The target was a response regulator from Rhizobium.

Target sequence: MSLEPMRILVIEDDPIDFSLVKKGFEGVDAPVELFHCPSANRVKEMLEARACKIVLLDLSLGRDTGMDVLRMIRADERFAALPVIVLSSSSNHRDVSEGYAAGANAYVEKPLTMELYRRFARAFCAFWVDVAVMT

Starting minibinder sequence: SEDLRRMYRLVPEILLMGGEPGAEVEDHPAFDESERLAKGNPEVRREAIPILERNRAWARSMGSSFARRLARRYSELLEELRR

Folding the sequences together gives this model.
């Protein structure tokens, strides 16, 4: 019996950036399924409907809007243990500190090249396939 | 602070495993380095504990033997930071 794919919600309003994330994961032979959430107002609906196990949150929804999404997820008891990985173009101390204070599991600088997106996806899947599949 | 910025960089190293096939997750050097930084700096300890608790909570939710080992390693680190 095969395990169900790891269902990942990708919260990203820029379709080009989502395409890069998707292409990074397409190069990895791992059981993952990505769901694109292009706007903040659909996040909870999609989390419920798709039974997503992890969130990739791009703060470039407008930094304040991205932080509001993170706080909204954390305020809901249904998602208390849901891992949220923040992707951001900003690595300054205040933004990183705010991201962790709002409830991020990890704050990661957004990849700048397609090769870095592929490296991110490989490392992500190596970890998450091990966590989700191995018993 | 410089120690806190370094701690924030160590957090994702654990979650992304750094590309070391076959390595045991509980042996990841970021755990030992996180402990060293937090023991040496109360600000780092204070900021790290809720992050580590959050990451332990999701590891506990996963149910695999790998996730249980990871959750135990987070628990060991948390115990050291609370002594």
């Amino acid at each position: 019996m095969s395990l169900e794919p790891m269902r990942i919600l990708v919260i990203e309003d820029d379709p080009i950036d989502f395409s890069l994330v998707k292409k990074g994961f397409e190069g990895v032979d791992a059981p993952v399924e990505l769901f694109h959430c292009p706007s903040a107002n659909r996040v909870k609906e999609m989390l419920e409907a798709r039974a997503c196990k992890i969130v990739l949150l791009d703060l470039s929804l407008g930094r304040d809007t991205g932080m509001d999404v993170l706080r909204m997820i954390r305020a809901d008891e249904r998602f208390a243990a849901l891992p949220v990985i923040v992707l951001s173009s900003s690595s300054n101390h205040r933004d990183v500190s705010e991201g962790y204070a709002a409830g991020a599991n990890a704050y990661v600088e957004k990849p700048l090249t397609m090769e870095l997106y592929r490296r991110f996806a490989r490392a992500f899947c190596a970890f998450w396939v091990d966590v989700a599949v191995m018993t | 602070s410089e120690d806190l910025r370094r701690m924030y960089r160590l957090v994702p190293e654990i979650l992304l495993m750094g590309g070391e096939p076959g390595a045991e997750v509980e042996d990841h050097p970021a755990f030992d380095e996180s402990e060293r930084l937090a023991k040496g700096n109360p600000e780092v300890r204070r900021e790290a504990i809720p992050i580590l608790e959050r990451n332990r909570a999701w590891a506990r939710s996963m149910g695999s033997s790998f996730a249980r080992r990871l959750a135990r390693r987070y628990s060991e680190l948390l115990e050291e930071l609370r002594r």

Every structure and binding outcome here was computed from modelled complexes, not measured.

## Trial 1: Trp58 and Met62

With phenylalanine in place of the binder's Trp58 and alanine in place of Met62, predicted binding was much weaker. Trp58, in helix 3, had rested against the target's Pro83, Phe127, Trp128 and Val131, and the smaller ring lost Phe127. In the following loop, Ala62 only grazed target Val131, which methionine had covered. Thinner hydrophobic packing was a plausible cause, and the starting sequence remained the working design.

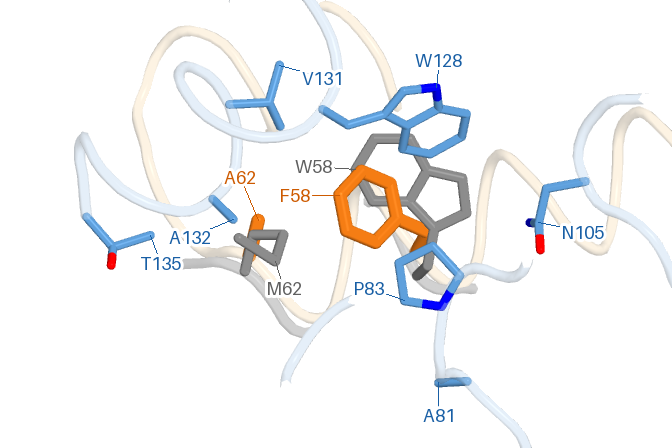
Phenylalanine in place of Trp58 and alanine in place of Met62 near target Pro83, Trp128 and Val131, with old side chains gray, new ones orange and target residues blue. The close-ups each come from a single predicted structure, whose polar contacts are dashed; the text follows the consensus of the predictions, so the two can differ.

## Trial 2: Asp27 and Trp58

Serine in place of Asp27, together with phenylalanine in place of Trp58, was predicted to destabilize the complex greatly. Asp27 sat in a binder loop with no lasting target contact, making the smaller ring at 58 the likelier culprit. The variant could not be placed reliably on the target, so its contacts were unknown.

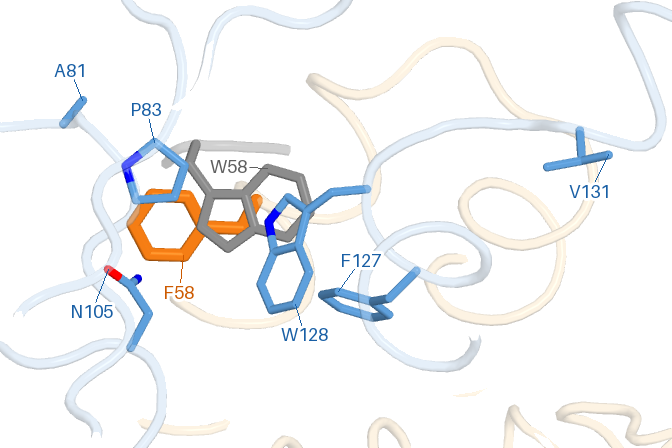
Phenylalanine in place of Trp58, near target Pro83, Phe127 and Trp128.

## Trial 3: Trp58

Leucine in place of Trp58 made predicted binding far weaker. No dependable binding arrangement emerged, but a smaller, nonaromatic side chain probably covered less of the hydrophobic patch around target Pro83 and Trp128.

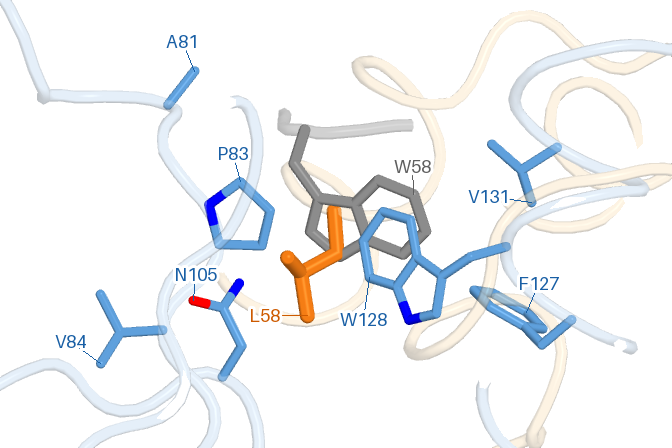
Leucine in place of Trp58, overlaid on the earlier pose beside target Pro83, Phe127 and Trp128.

## Trial 4: Arg54 and Arg69

The binder received methionine in place of Arg54 and phenylalanine in place of Arg69, and predicted binding was much weaker. Despite lying near the target's positively charged Arg74, Arg54 in helix 3 had hydrogen-bonded to the backbone of target Gly103 and Ala104. Methionine cannot donate such bonds and only touched Gly103. Position 69, in helix 4, gave up a marginal contact with target Met134, while binder Trp58 lost target Phe127 and Val131.

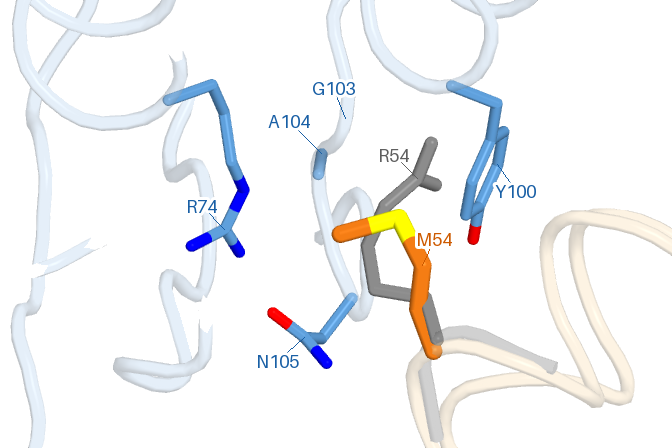
Methionine in place of Arg54, near target Arg74, Gly103 and Ala104.

## Trial 5: Met17

Asparagine in place of Met17 left predicted binding essentially unchanged and was not kept. The shorter, polar side chain in helix 1 lost methionine's contact with target Phe127. Other contacts came and went, and new ones, such as binder Met62 against target Trp128, may have offset the losses.

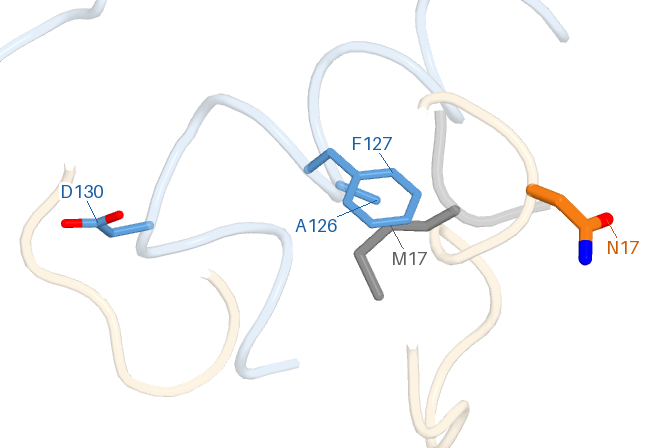
Asparagine in place of Met17, near target Ala126, Phe127 and Asp130.

## Trial 6: Arg54 and Ser64

Leucine in place of Arg54 and aspartate in place of Ser64 were predicted to destabilize the complex severely. Leucine lay against target Arg74, Gly103 and Asn105 but lacked arginine's hydrogen bonds. In the loop, Asp64 touched target Thr135 and lost serine's bonds to the backbone of Val131 and Met134. Either loss could have outweighed any relief of charge repulsion.

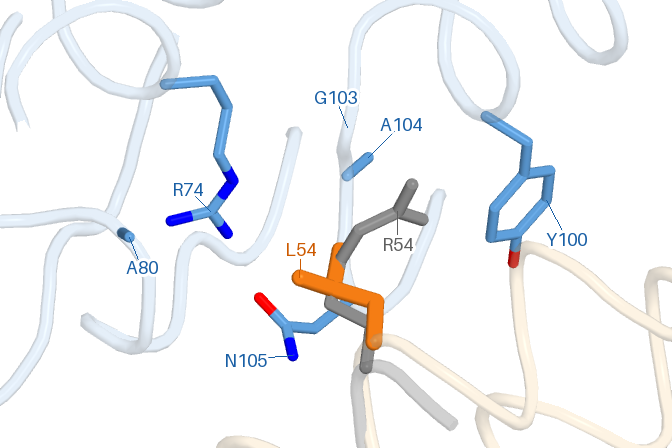
Leucine in place of Arg54, near target Arg74, Gly103 and Asn105.

## Trial 7: Arg54

Predicted binding was far weaker with tyrosine in place of Arg54. The modelled placement was too uncertain to read, but this lone substitution showed that the position mattered. A rigid ring presumably could not reproduce arginine's hydrogen bonds to the target backbone.

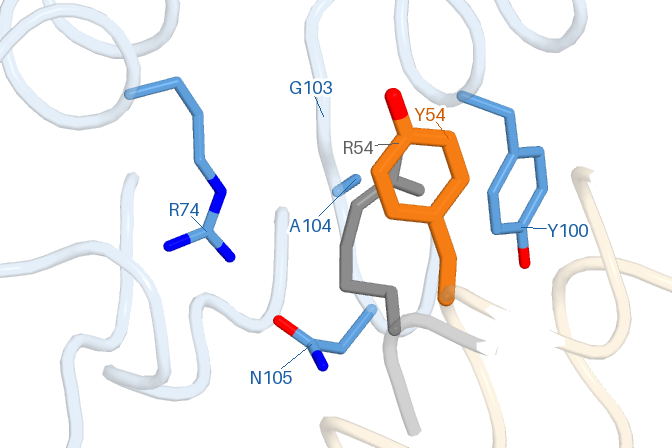
Tyrosine in place of Arg54, overlaid on the earlier pose beside target Arg74, Gly103 and Ala104.

## Trial 8: Leu16 and Ser65

Isoleucine in place of Leu16, paired with glutamate in place of Ser65, made little difference to predicted binding, and neither was retained. From helix 1, isoleucine still met target Phe120 and Phe124, trading Ala123 for Ile85. In helix 4, Glu65 lost serine's hydrogen bonds with target Met134 and Thr135, suggesting that these were dispensable or compensated for.

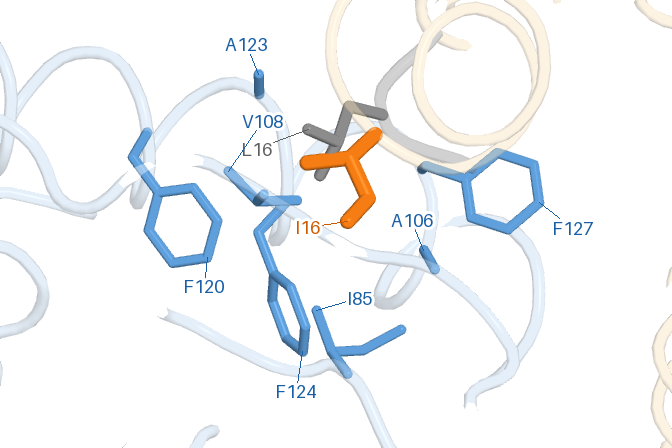
Isoleucine in place of Leu16, near target Ile85, Phe120 and Phe124.

## Trial 9: Ser64

Phenylalanine in place of Ser64 was predicted to destabilize the complex greatly. Serine had hydrogen-bonded to the target backbone at Val131 and Met134. A bulky ring without a hydroxyl may have fitted this loop poorly, though there was no trustworthy pose to confirm it.

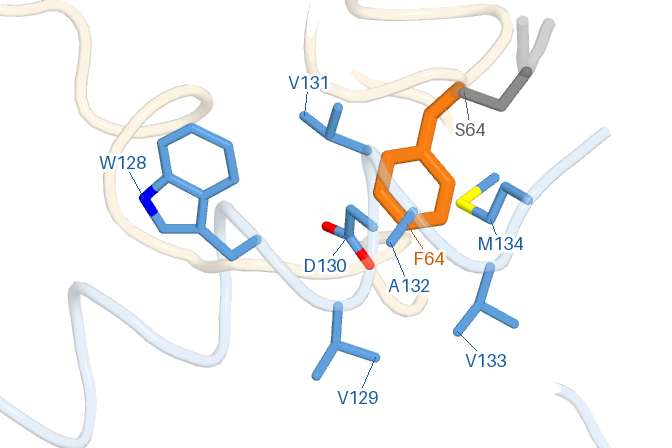
Phenylalanine in place of Ser64, overlaid on the earlier pose beside target Val131 and Met134.

## Trial 10: Glu47

With alanine in place of Glu47, predicted binding was stronger, and this variant became the working design. Neither residue made steady contact with the target, and binder Leu16 and Met17 lost their contacts with target Ala123 and Phe127, respectively. The contacts therefore did not explain the gain. Alanine favors helices and may have steadied helix 3.

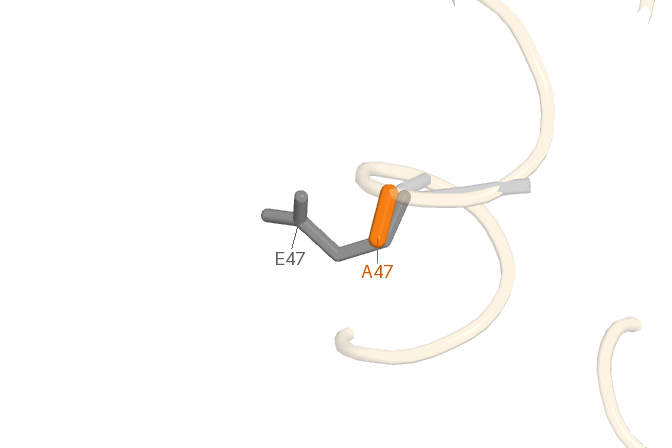
Alanine in place of Glu47, with no target residue close enough to draw.

## Trial 11: Trp58 and Met62

Phenylalanine in place of Trp58 and alanine in place of Met62, now alongside Ala47, were predicted to stabilize the complex. Both joined the working design.

The binder shifted on the target. Phe58 met target Pro83, Phe127 and Trp128, and Ala62 settled against the latter two. Binder Gly63 gained a hydrogen bond between its backbone and that of target Phe127, and binder Arg5 gained one to target His93. The smaller side chains may have let the loop sit closer. The same pair had been strongly unfavorable in trial 1, so its effect depended on position 47, for reasons the contacts did not reveal.

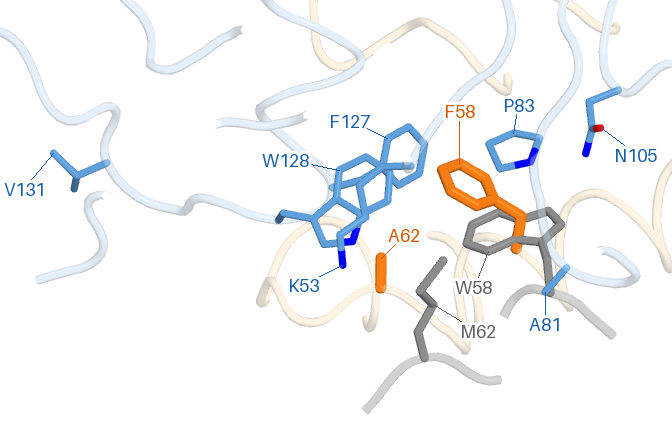
Phenylalanine in place of Trp58 and alanine in place of Met62, near target Pro83, Phe127 and Trp128.

## Trial 12: Arg54 and Ser61

Glutamine in place of Arg54 and valine in place of Ser61, both in helix 3, gave much weaker predicted binding than the working design. No reliable pose emerged. Ser61 had only brushed target Ala81, so suspicion fell on losing arginine's reach to the target backbone, although valine also suits helices poorly.

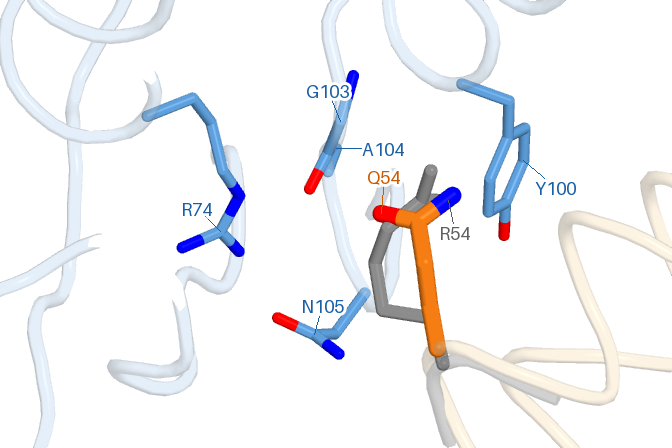
Glutamine in place of Arg54, near target Arg74, Gly103 and Ala104.

## Trial 13: Arg5

Glutamate in place of Arg5 was predicted to destabilize the complex sharply. This charge reversal in helix 1 kept contact with target His93 but removed the hydrogen bond to it. The bonds from binder Tyr8 to target Ser97 and binder Gly63 to target Phe127 also disappeared, suggesting a disturbance across the interface.

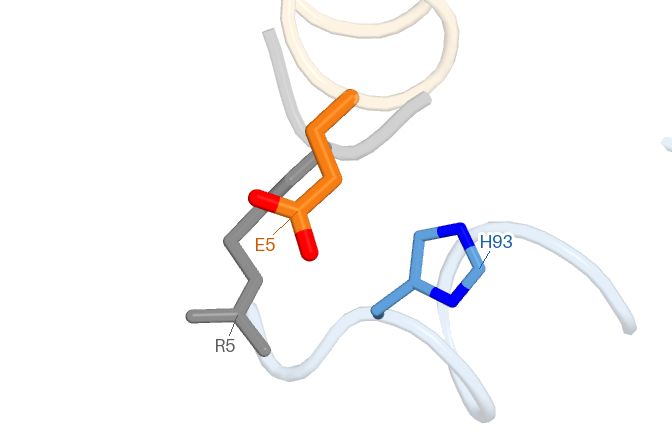
Glutamate in place of Arg5, beside target His93.

## Trial 14: Tyr8 and Phe58

With histidine in place of Tyr8 and tyrosine in place of Phe58, predicted binding was far weaker, and the binder's position was uncertain. Tyr8, in helix 1, had lain across target Val96, Ser97 and Tyr100, hydrogen-bonding to the serine. Histidine may have been too short for that role, or the added hydroxyl at 58 too polar for its surroundings.

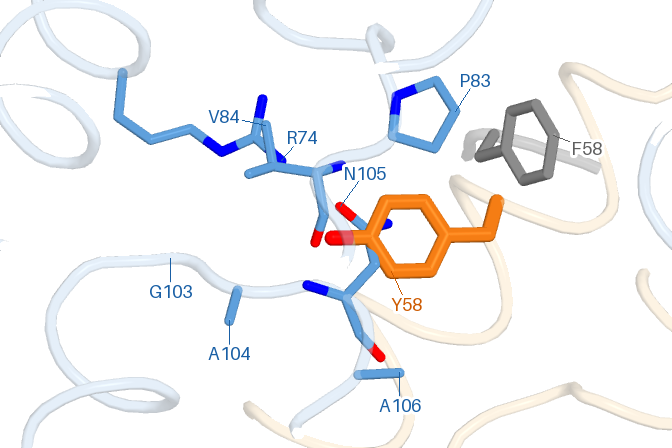
Tyrosine in place of Phe58, overlaid on the earlier pose beside target Pro83 and Asn105.

## Trial 15: Tyr8 and Leu16

Glycine in place of Tyr8 and tryptophan in place of Leu16 made predicted binding much weaker, leaving no convincing arrangement to inspect. Glycine removed the aromatic ring and may have loosened helix 1. Tryptophan may have crowded target Phe120, Ala123 and Phe124, where leucine had fitted.

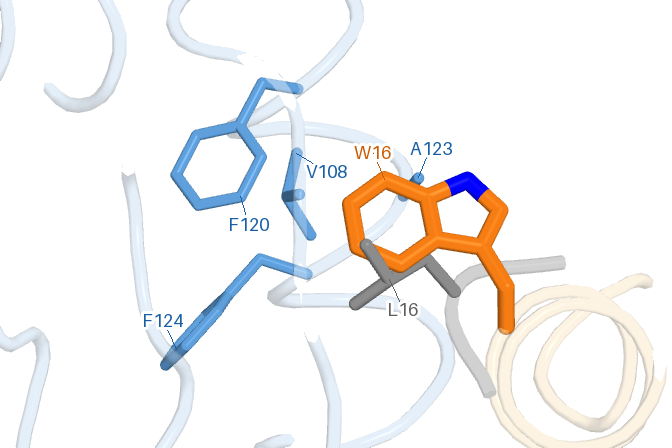
Tryptophan in place of Leu16, near target Phe120, Ala123 and Phe124.

## Trial 16: Arg5 and Gly18

Predicted binding was weaker with isoleucine in place of both Arg5 and Gly18 in helix 1. Ile5 touched target His93 without hydrogen-bonding to it, and position 18 exchanged faint contacts with target Arg122, Ala123 and Ala126 for one with Arg119. The missing bond echoed trial 13, but either substitution could have contributed.

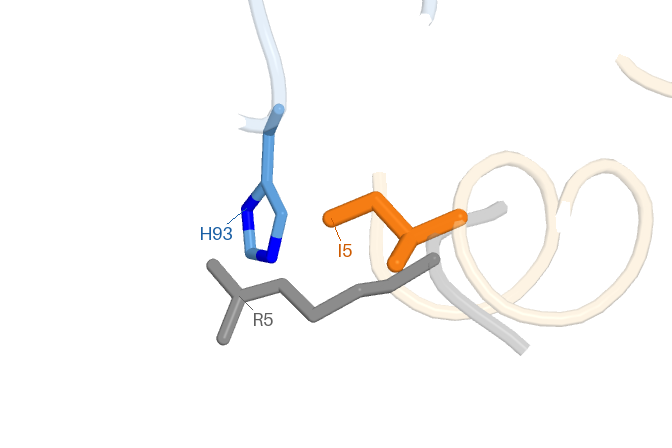
Isoleucine in place of Arg5, beside target His93.

## What the predictions favored

The best design came from trial 11, with alanine in place of Glu47, phenylalanine in place of Trp58 and alanine in place of Met62. Its interface was modelled with confidence, and its predicted binding was far stronger than the starting design's.

Final sequence: SEDLRRMYRLVPEILLMGGEPGAEVEDHPAFDESERLAKGNPEVRRAAIPILERNRAFARSAGSSFARRLARRYSELLEELRR

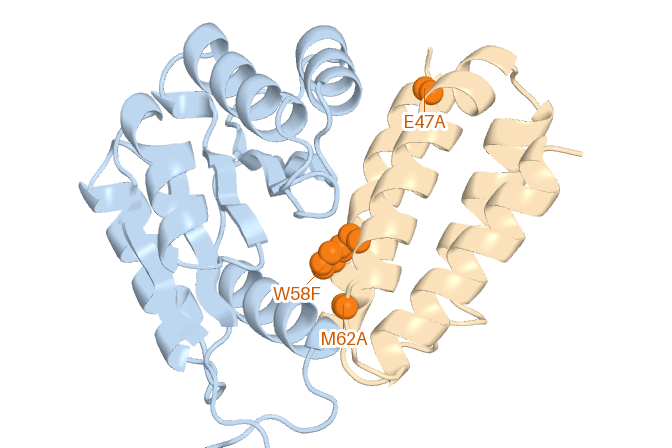
The final complex, with the target pale blue, the binder pale orange and the substituted side chains as orange spheres.

In binder helix 1, the predictions favored arginine at 5 to hydrogen-bond with target His93, tyrosine at 8 against target Val96, Ser97 and Tyr100, and a medium-sized aliphatic residue at 16 against target Phe120 and Phe124. The evidence for 8 and 16 came only from paired substitutions.

In helix 3, they favored arginine at 54, bonding to the target backbone at Gly103 and Ala104, and a hydrophobic aromatic ring at 58 against target Pro83, Phe127 and Trp128. Binder Asn55 also hydrogen-bonded to target Asn105 but was never varied. Phe58 with Ala62 helped only once Ala47 was present, when the binder's small loop residues Ala62, Gly63 and Ser64 gathered at target Phe127.

The predictions argued against replacing either interface arginine, putting leucine at 58 or putting a bulky ring at 64. Less directly, they also disfavored shrinking Tyr8, enlarging Leu16 or adding a hydroxyl to Phe58.